A small alanine, flanked by a tyrosine and a cysteine, sat at the heart of the site, offering little more than a methyl group and its backbone to a partner. It belonged to the target, 2-amino-4-hydroxy-6-hydroxymethyldihydropteridine pyrophosphokinase from Bacteroidales, an enzyme of folate synthesis.

Target sequence: MHTQDISVVLSLGSNCGDRERSVGEAMTWLSGILGDYMESEIYETLPVGHSGANYMNAVVSGSYPGSLSDLEMACKEYERSCGRDEESRREKRVPVDVDIVMADGEILRSRDYACSFFQQGYRQLTDNEKAGR

Starting minibinder, 90 residues: VPPKKPDFPKNAKFDPKEKKKARKVLDEAIKFIEKGPSKEELQQLFDKAAFDNEGSNLMAMVIVALQPATEGEKPDSELARKWVEELIDQ

The predicted pose of the binder on its target:
């Protein structure tokens, strides 16, 4: 019984390996666990400060039938399965990040929310909702 | 194409101290926008401001409210002020 679904908006990013494939596979995974799933295109961004490798990013939204804590754990497990570990973090390599930026209309990650790498994809989602598609 | 007003979380409430700080930041941002910086300079400034103000939802929303007003060929400081003030006063 799903008595309290939460509305979520997630940010996806990858700066190493096959970045577009990594982001796309994460989107496919999320499409299987989120209801009312919506996604942006996958797009390339410069890292903040123009230091390091460029990212491929996307933003997705949907409803999740579990707790926010459960979804956070699932996202962390997914990141680890894709190669995130202490060494990749030290080297600033991001095989794929899956971050919950908003839940139930509230901003959880204010820095990410404000950055262009998130807003570019988020605007695609909000524009689509207004167009009814 | 005119810039689109951002969708913000509804019913956000901010205390008067936060609102006062946001208005000061708005005034300074408007002065910078009116100097005609490049889109890249604006984007770098806004992203850096997001990092420098991590943890402040009001500042995050202010930064977002400023960005669409600068997407045309000329910065539109009047629109940027309007949107930030509507956000603060909602």
């Amino acid at each position: 019984m799903h008595t309290q679904d939460i509305s979520v908006v997630l940010s996806l990013g990858s700066n190493c390996g096959d970045r577009e494939r990594s982001v796309g596979e994460a989107m496919t995974w999320l499409s299987g666990i989120l209801g009312d799933y919506m996604e942006s295109e996958i797009y390339e961004t410069l890292p903040v400060g123009h230091s390091g490798a460029n990212y491929m990013n996307a933003v997705v939204s949907g409803s999740y039938p579990g707790s926010l804590s459960d979804l956070e754990m699932a996202c962390k497990e997914y990141e680890r399965s894709c190669g995130r570990d202490e060494e990749s973090r030290r080297e600033k390599r991001v095989p794929v990040d899956v971050d919950i930026v908003m839940a139930d209309g509230e901003i959880l990650r204010s820095r990410d929310y404000a950055c262009s790498f998130f807003q570019q994809g988020y605007r695609q989602l909000t524009d689509n909702e207004k167009a009814g598609r | 194409v005119p810039p689109k007003k951002p969708d913000f979380p509804k019913n956000a409430k901010f205390d008067p101290k936060e609102k006062k700080k946001a208005r000061k930041v708005l005034d300074e941002a408007i002065k910078f926008i009116e100097k005609g910086p490049s889109k890249e300079e604006l984007q770098q400034l806004f992203d850096k401001a997001a990092f420098d103000n991590e943890g402040s939802n009001l500042m995050a929303m202010v930064i977002v409210a400023l960005q669409p007003a600068t997407e045309g060929e000329k910065p539109d400081s009047e629109l940027a002020r309007k949107w930030v003030e509507e956000l603060i006063d909602q």

Every structure and outcome below came from computer prediction, and none was measured. Swaps were always made in the binder, and residues numbered above 100 always belong to the target.

The binder's second and third helices covered that alanine, Ala114, and its neighbors from Ile107 to Gln119, while a loop reached Arg123. Each candidate was built from and compared with the working design, the best one up to that point.

The first candidate combined A50V, N57Q and A60D. Ala50, in helix 2, had rested on the target's Ala114, while Asn57 and Ala60, in helix 3, had touched Ile107 and Ser110 respectively. It was predicted to bind more weakly. Val50 reached more of the target and Asp60 made hydrogen bonds, but Gln57 left Ile107, and the binder's Pro9 and Ile63 lost their packing. Larger side chains may have pushed the surfaces out of register.

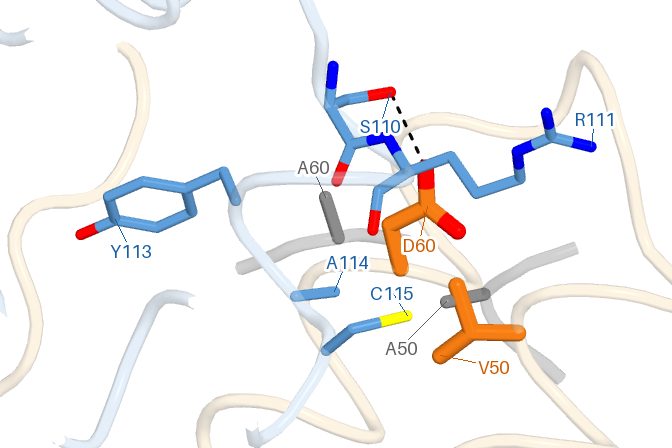
A60D and A50V near the target's Ser110, Arg111 and Ala114, with old side chains gray, new ones orange and target residues blue. Here and below, any dashes link polar atoms that lie close in one sampled model; the description keeps to bonds found in a majority of the models.

Next came P68V, at a helix 3 proline with no lasting target contact. This swap was predicted to be helpful and entered the working design. Val68 packed against the target's Arg123, and the binder's Asn57 gained a hydrogen bond to the Ile107 backbone. Arginine's long stem is a useful hydrophobic surface, and removing a proline may also have steadied the helix.

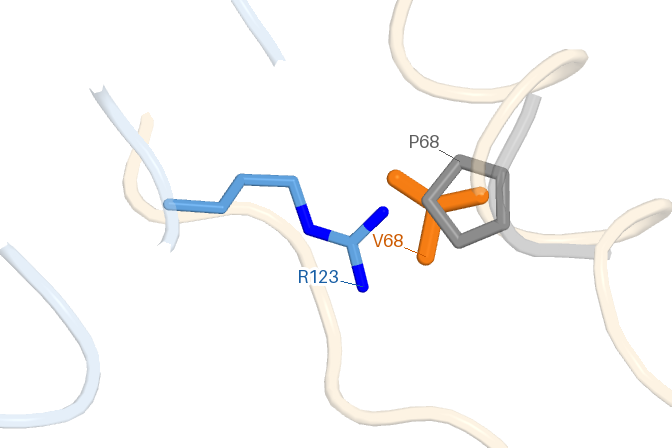
P68V beside the target's Arg123.

Q43L, S56A and E71R were tried together. Gln43 had hydrogen-bonded to the target's Ser116, Ser56 had grazed Ser110, and Glu71 had formed a salt bridge with Arg123. The result was a far poorer predicted binder, which could not be placed reliably on the target. Facing one arginine with another was a plausible cause, though not an isolated one.

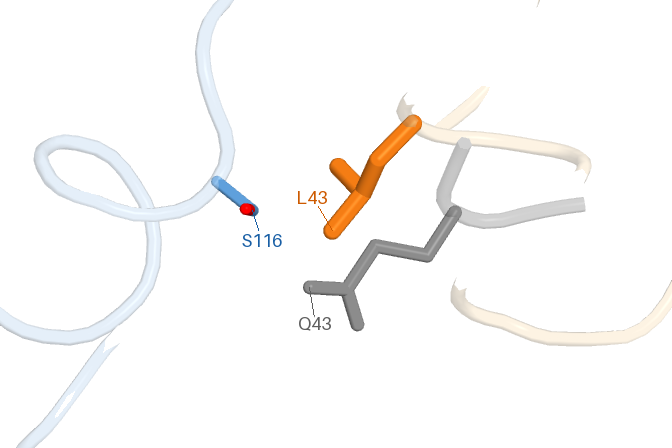
Q43L laid onto the earlier pose, beside the target's Ser116.

K4I and G55P altered two loop residues that only brushed the target's Asp127 and Ser110, respectively. The pair was predicted to be harmless but offered no gain and was not kept. Pro55 touched Arg111 and bonded to Ser110 through its backbone, while Asn57 lost its bond to Ile107, so gains and losses may have cancelled.

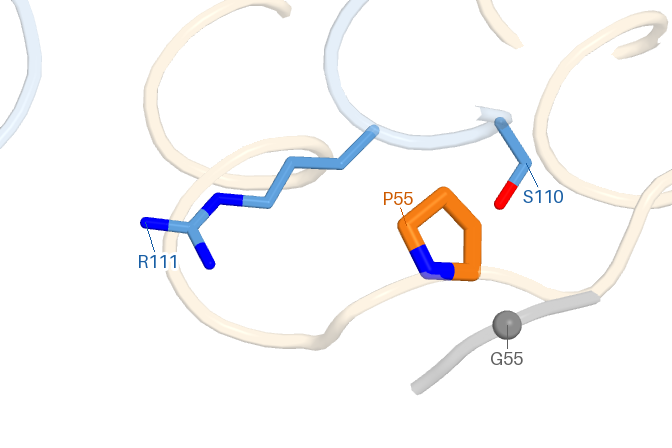
G55P near the target's Ser110 and Arg111, with the old binder laid onto the new pose.

D47R and E71S replaced two acids. Asp47, in helix 2, had touched the target's Val48 and hydrogen-bonded to both the side chain and backbone of Ser116, and Glu71 had paired with Arg123. Binding was predicted to be weaker. Neither replacement held a contact. A carboxylate can accept bonds from a hydroxyl and a backbone NH together, a job for which arginine is unsuited.

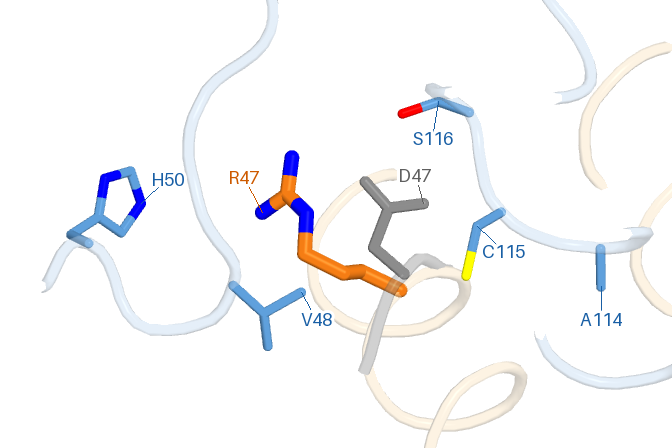
D47R near the target's Val48, Cys115 and Ser116.

Another candidate joined I63V, at a helix 3 residue lying on the target's Ala114, with E71N at the Arg123 salt bridge. It was a poorer predicted binder. Val63 still reached Ala114, but neutral Asn71 let go of the target and Asp47 lost its bond to the Ser116 backbone. The missing charge pair seemed the likelier cause.

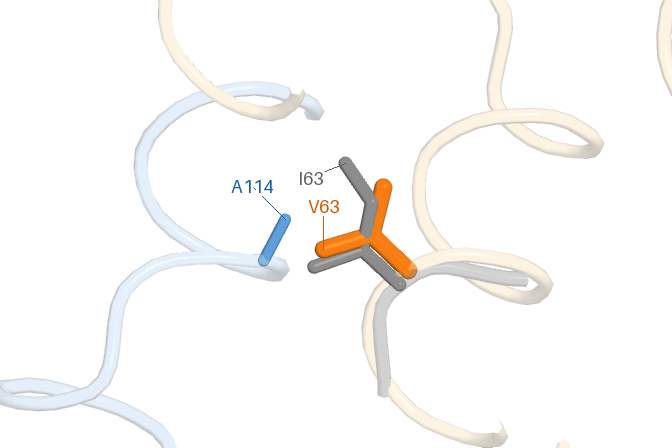
I63V beside the target's Ala114.

I63V was then paired with A60E, changing the helix 3 residues that lay on the target's Ala114 and Ser110. This combination was predicted to be very harmful, and no trustworthy complex emerged. Since Val63 had previously kept its contact, suspicion fell on a long, charged glutamate entering a space that had held a methyl group.

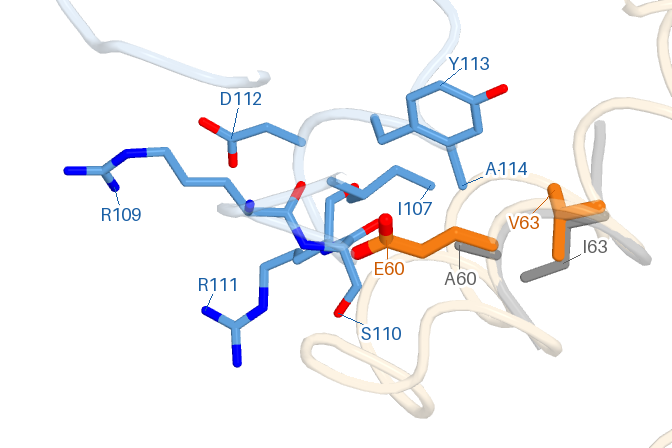
A60E and I63V laid onto the earlier pose, near the target's Ser110, Arg111 and Ala114.

A12L enlarged a loop residue that made no regular contact with the target. Predicted binding was essentially unchanged, and the swap was left behind. Leu12 also stayed clear of the target, so its extra hydrophobic surface apparently had no partner there.

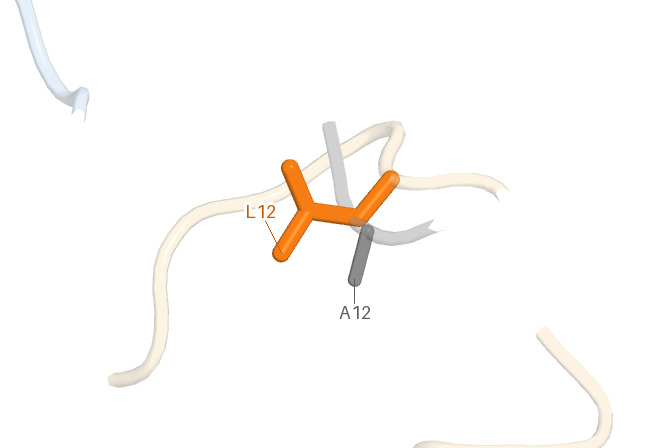
A12L, with no target residue close enough to be drawn.

N57M and Q67V changed two amides in helix 3. Asn57 had hydrogen-bonded to the backbone of the target's Ile107, and Gln67 to that of Ala114. The candidate was predicted to bind more weakly. Met57 still packed on Ile107, but both bonds vanished, as did Ala50's packing. Exposed backbone needs polar partners, which these hydrophobic side chains could not supply.

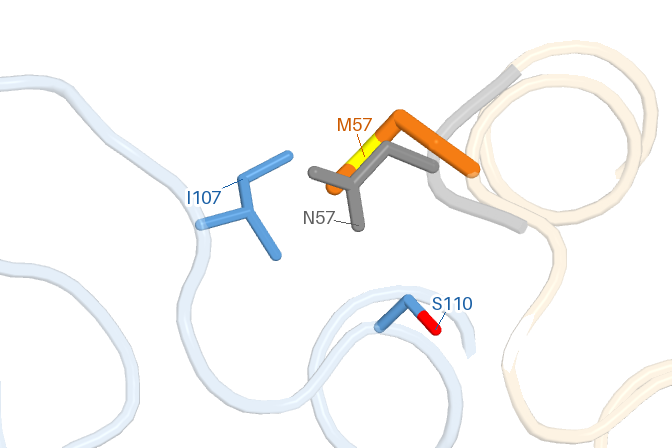
N57M near the target's Ile107 and Ser110.

P9N and D47A followed, at a loop proline resting on the target's Ile107 and the aspartate holding Ser116. Together they made a much poorer predicted binder. Asn9 found a hydrogen bond to Glu106, but Ala47 touched nothing consistently and Ala50 lost its packing. One new bond at the edge probably could not repay the loss of an anchor.

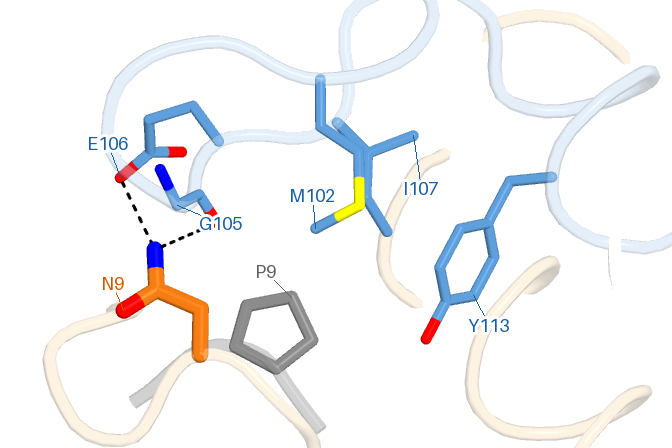
P9N near the target's Glu106 and Ile107.

V64I added a single carbon to a helix 3 residue nestled against the target's Tyr113, Ala114 and Gln119. It was predicted to be severely harmful, leaving the binder without a dependable pose. As the only swap, it carried the whole effect, and the likeliest reading was that valine already filled the available room.

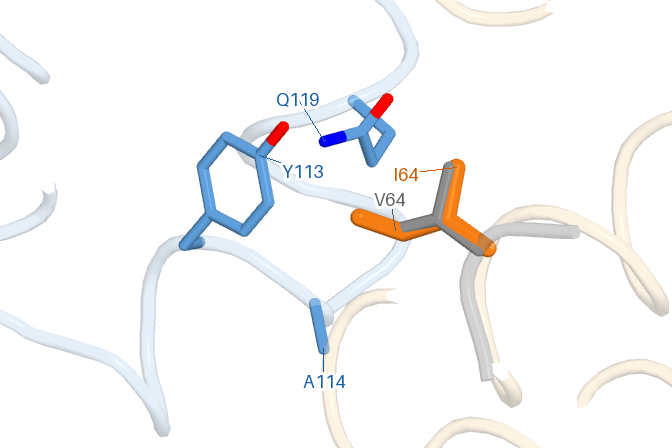
V64I laid onto the earlier pose, among the target's Tyr113, Ala114 and Gln119.

S56A, V68L and E71D came next. Ser56 had skimmed the target's Ser110, while Val68 and Glu71 had both engaged Arg123. This candidate was predicted to bind more weakly. Asp71 preserved the salt bridge, but Leu68 made only glancing contact with the arginine. Shape and reach may therefore have mattered here as well as charge.

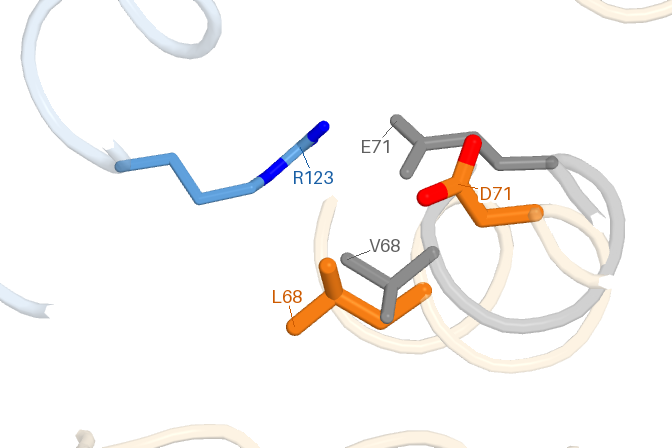
E71D and V68L beside the target's Arg123.

P9L, F51R and V64H were combined. Pro9 had touched the target's Ile107, and Val64 had sat against Tyr113, Ala114 and Gln119. Phe51, in helix 2, had covered the target's Val48 and Gly49 and bonded to Arg111 through its backbone. Far weaker binding was predicted, with no credible placement. Histidine probably overfilled a spot that had not accepted isoleucine, though the other swaps could have contributed.

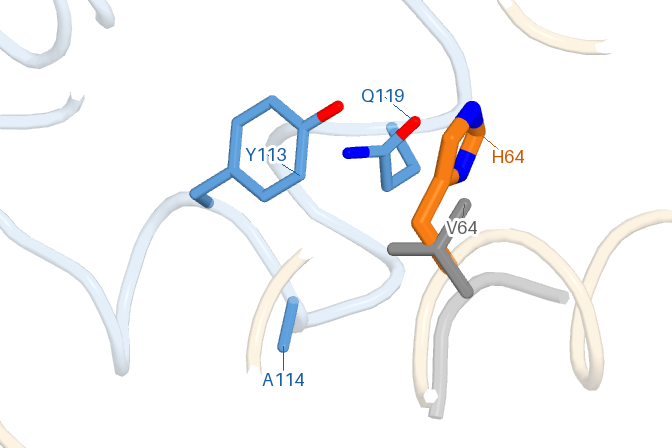
V64H laid onto the earlier pose, among the target's Tyr113, Ala114 and Gln119.

Another candidate carried F51V, Q67R and S77V. Phe51 had lain on the target's Val48 and Gly49, Gln67 had bonded to the Ala114 backbone, and Ser77, in helix 4, had been out of contact. It was a better predicted binder and became the working design. Val51 kept the Val48 contact and the backbone bond to Arg111, while Arg67 retained the Ala114 bond and added packing on Ser116. Val77 remained uninvolved. Arginine's mix of reach and hydrogen-bond donation may have helped, but no swap was tested alone.

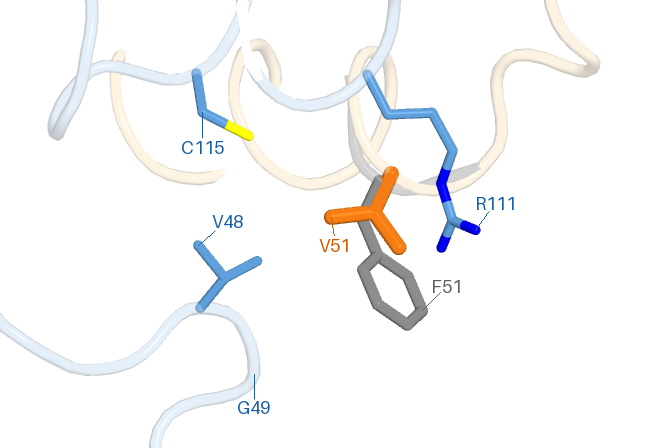
F51V near the target's Val48, Gly49 and Arg111.

N57E changed only the asparagine that packed on the target's Ile107 and bonded to its backbone. The swap was predicted to be harmful. Glu57 kept the packing without the bond, as methionine had. Since glutamine had also fitted poorly, the position appeared to need asparagine's short length as well as its amide.

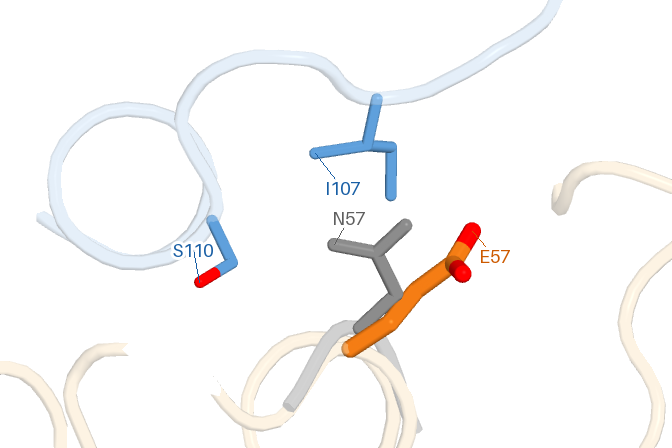
N57E near the target's Ile107 and Ser110.

E40S, R67W and K74P involved two residues without target contacts, plus Arg67, which engaged the target's Ala114 and Ser116. A poorer predicted binder resulted. Ser40 and Pro74 stayed off the interface, and Trp67 leaned on Ser116 but lost the bond to the Ala114 backbone. As with Val67, that bond was probably missed.

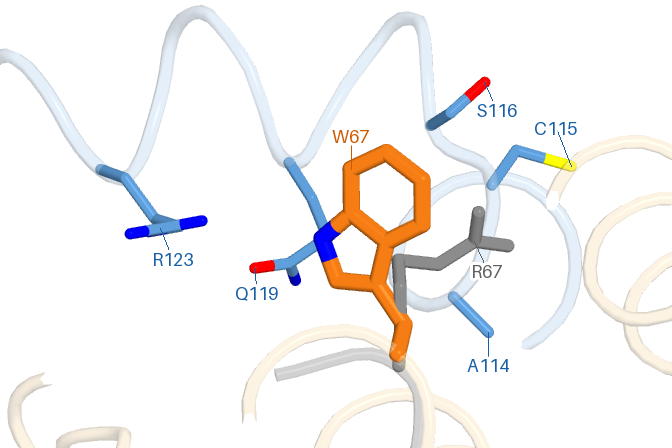
R67W near the target's Ala114, Ser116 and Gln119.

P9T, Q43F and A50G altered residues that had, in order, packed on the target's Ile107, brushed Ser116, and rested on Ala114 and Cys115. The candidate was predicted to bind much more weakly and yielded no reliable pose. Glycine removes a packing methyl and tends to loosen helices, and phenylalanine may have crowded Ser116, but their effects could not be separated.

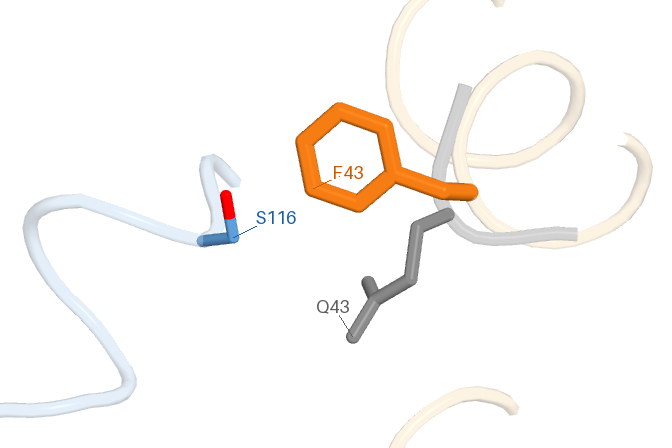
Q43F laid onto the earlier pose, beside the target's Ser116.

Q43T and D89N changed the glutamine grazing the target's Ser116 and a helix 4 aspartate away from the interface. This candidate was predicted to bind more tightly, and both swaps were carried forward. Thr43 still only grazed Ser116, and Asn89 touched nothing. Elsewhere, the binder's Lys4 packed on Lys130 and its Glu54 on Arg111, while Val51 left the target's Val48. These shifts did not clearly explain the gain.

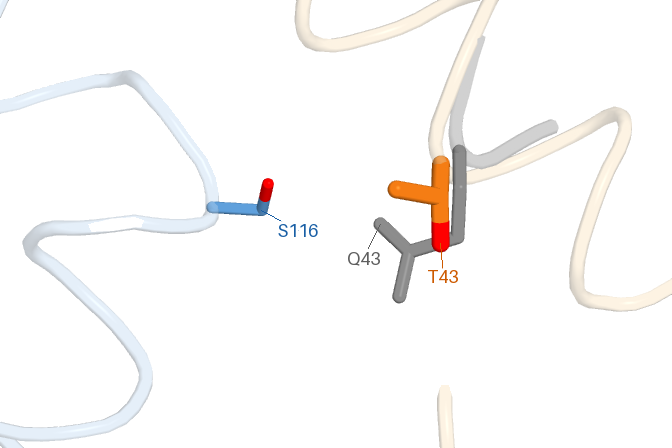
Q43T beside the target's Ser116.

K4E reversed the charge of a loop lysine that paired with the target's Asp127 while lying close to the like-charged Lys130. It was predicted to be harmless, with no advantage, and was not adopted. Glu4 paired with Lys130 instead, apparently trading one salt bridge for another.

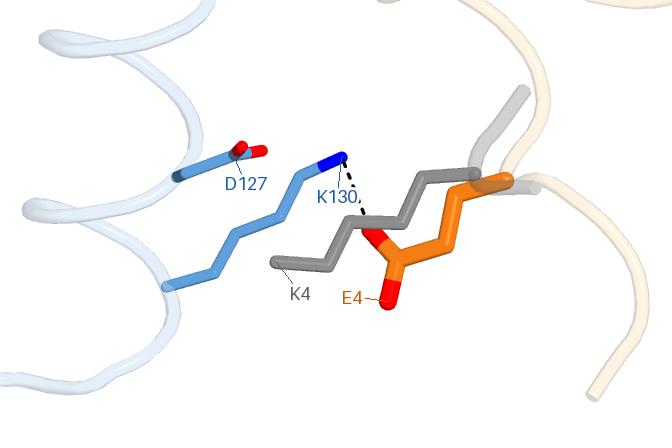
K4E near the target's Asp127 and Lys130.

The best design overall carried Q43T, F51V, Q67R, P68V, S77V and D89N. It was a far better predicted binder than the starting design, and its interface was modelled with confidence.

Final sequence: VPPKKPDFPKNAKFDPKEKKKARKVLDEAIKFIEKGPSKEELTQLFDKAAVDNEGSNLMAMVIVALRVATEGEKPDVELARKWVEELINQ

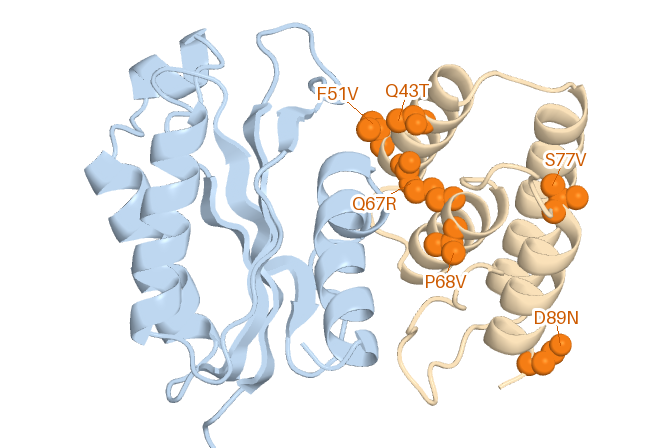
The whole final complex, with the target pale blue, the binder pale orange and the side chains that differ from the start as orange spheres.

The predictions favored a close fit of modest side chains at the center: binder Ala50 and Ile63 on the target's Ala114, Ala60 on Ser110, and Val64 against Tyr113 and Gln119. Extra bulk at binder position 64 was the clearest thing to avoid, and acids at 60 appeared only in poorer predicted binders.

Around that center, they favored polar groups matched to the target's backbone: Asp47 for Ser116, Asn57 for Ile107, and a long donor such as Arg67 for Ala114. The target's Arg123 was best served by Val68 against its stem and Glu71 opposite its charge. Binder positions 4, 12 and 55 tolerated the changes tried. Above all, the predictions favored keeping the hydrogen bonds and the Arg123 salt bridge over replacing them with larger or more hydrophobic side chains.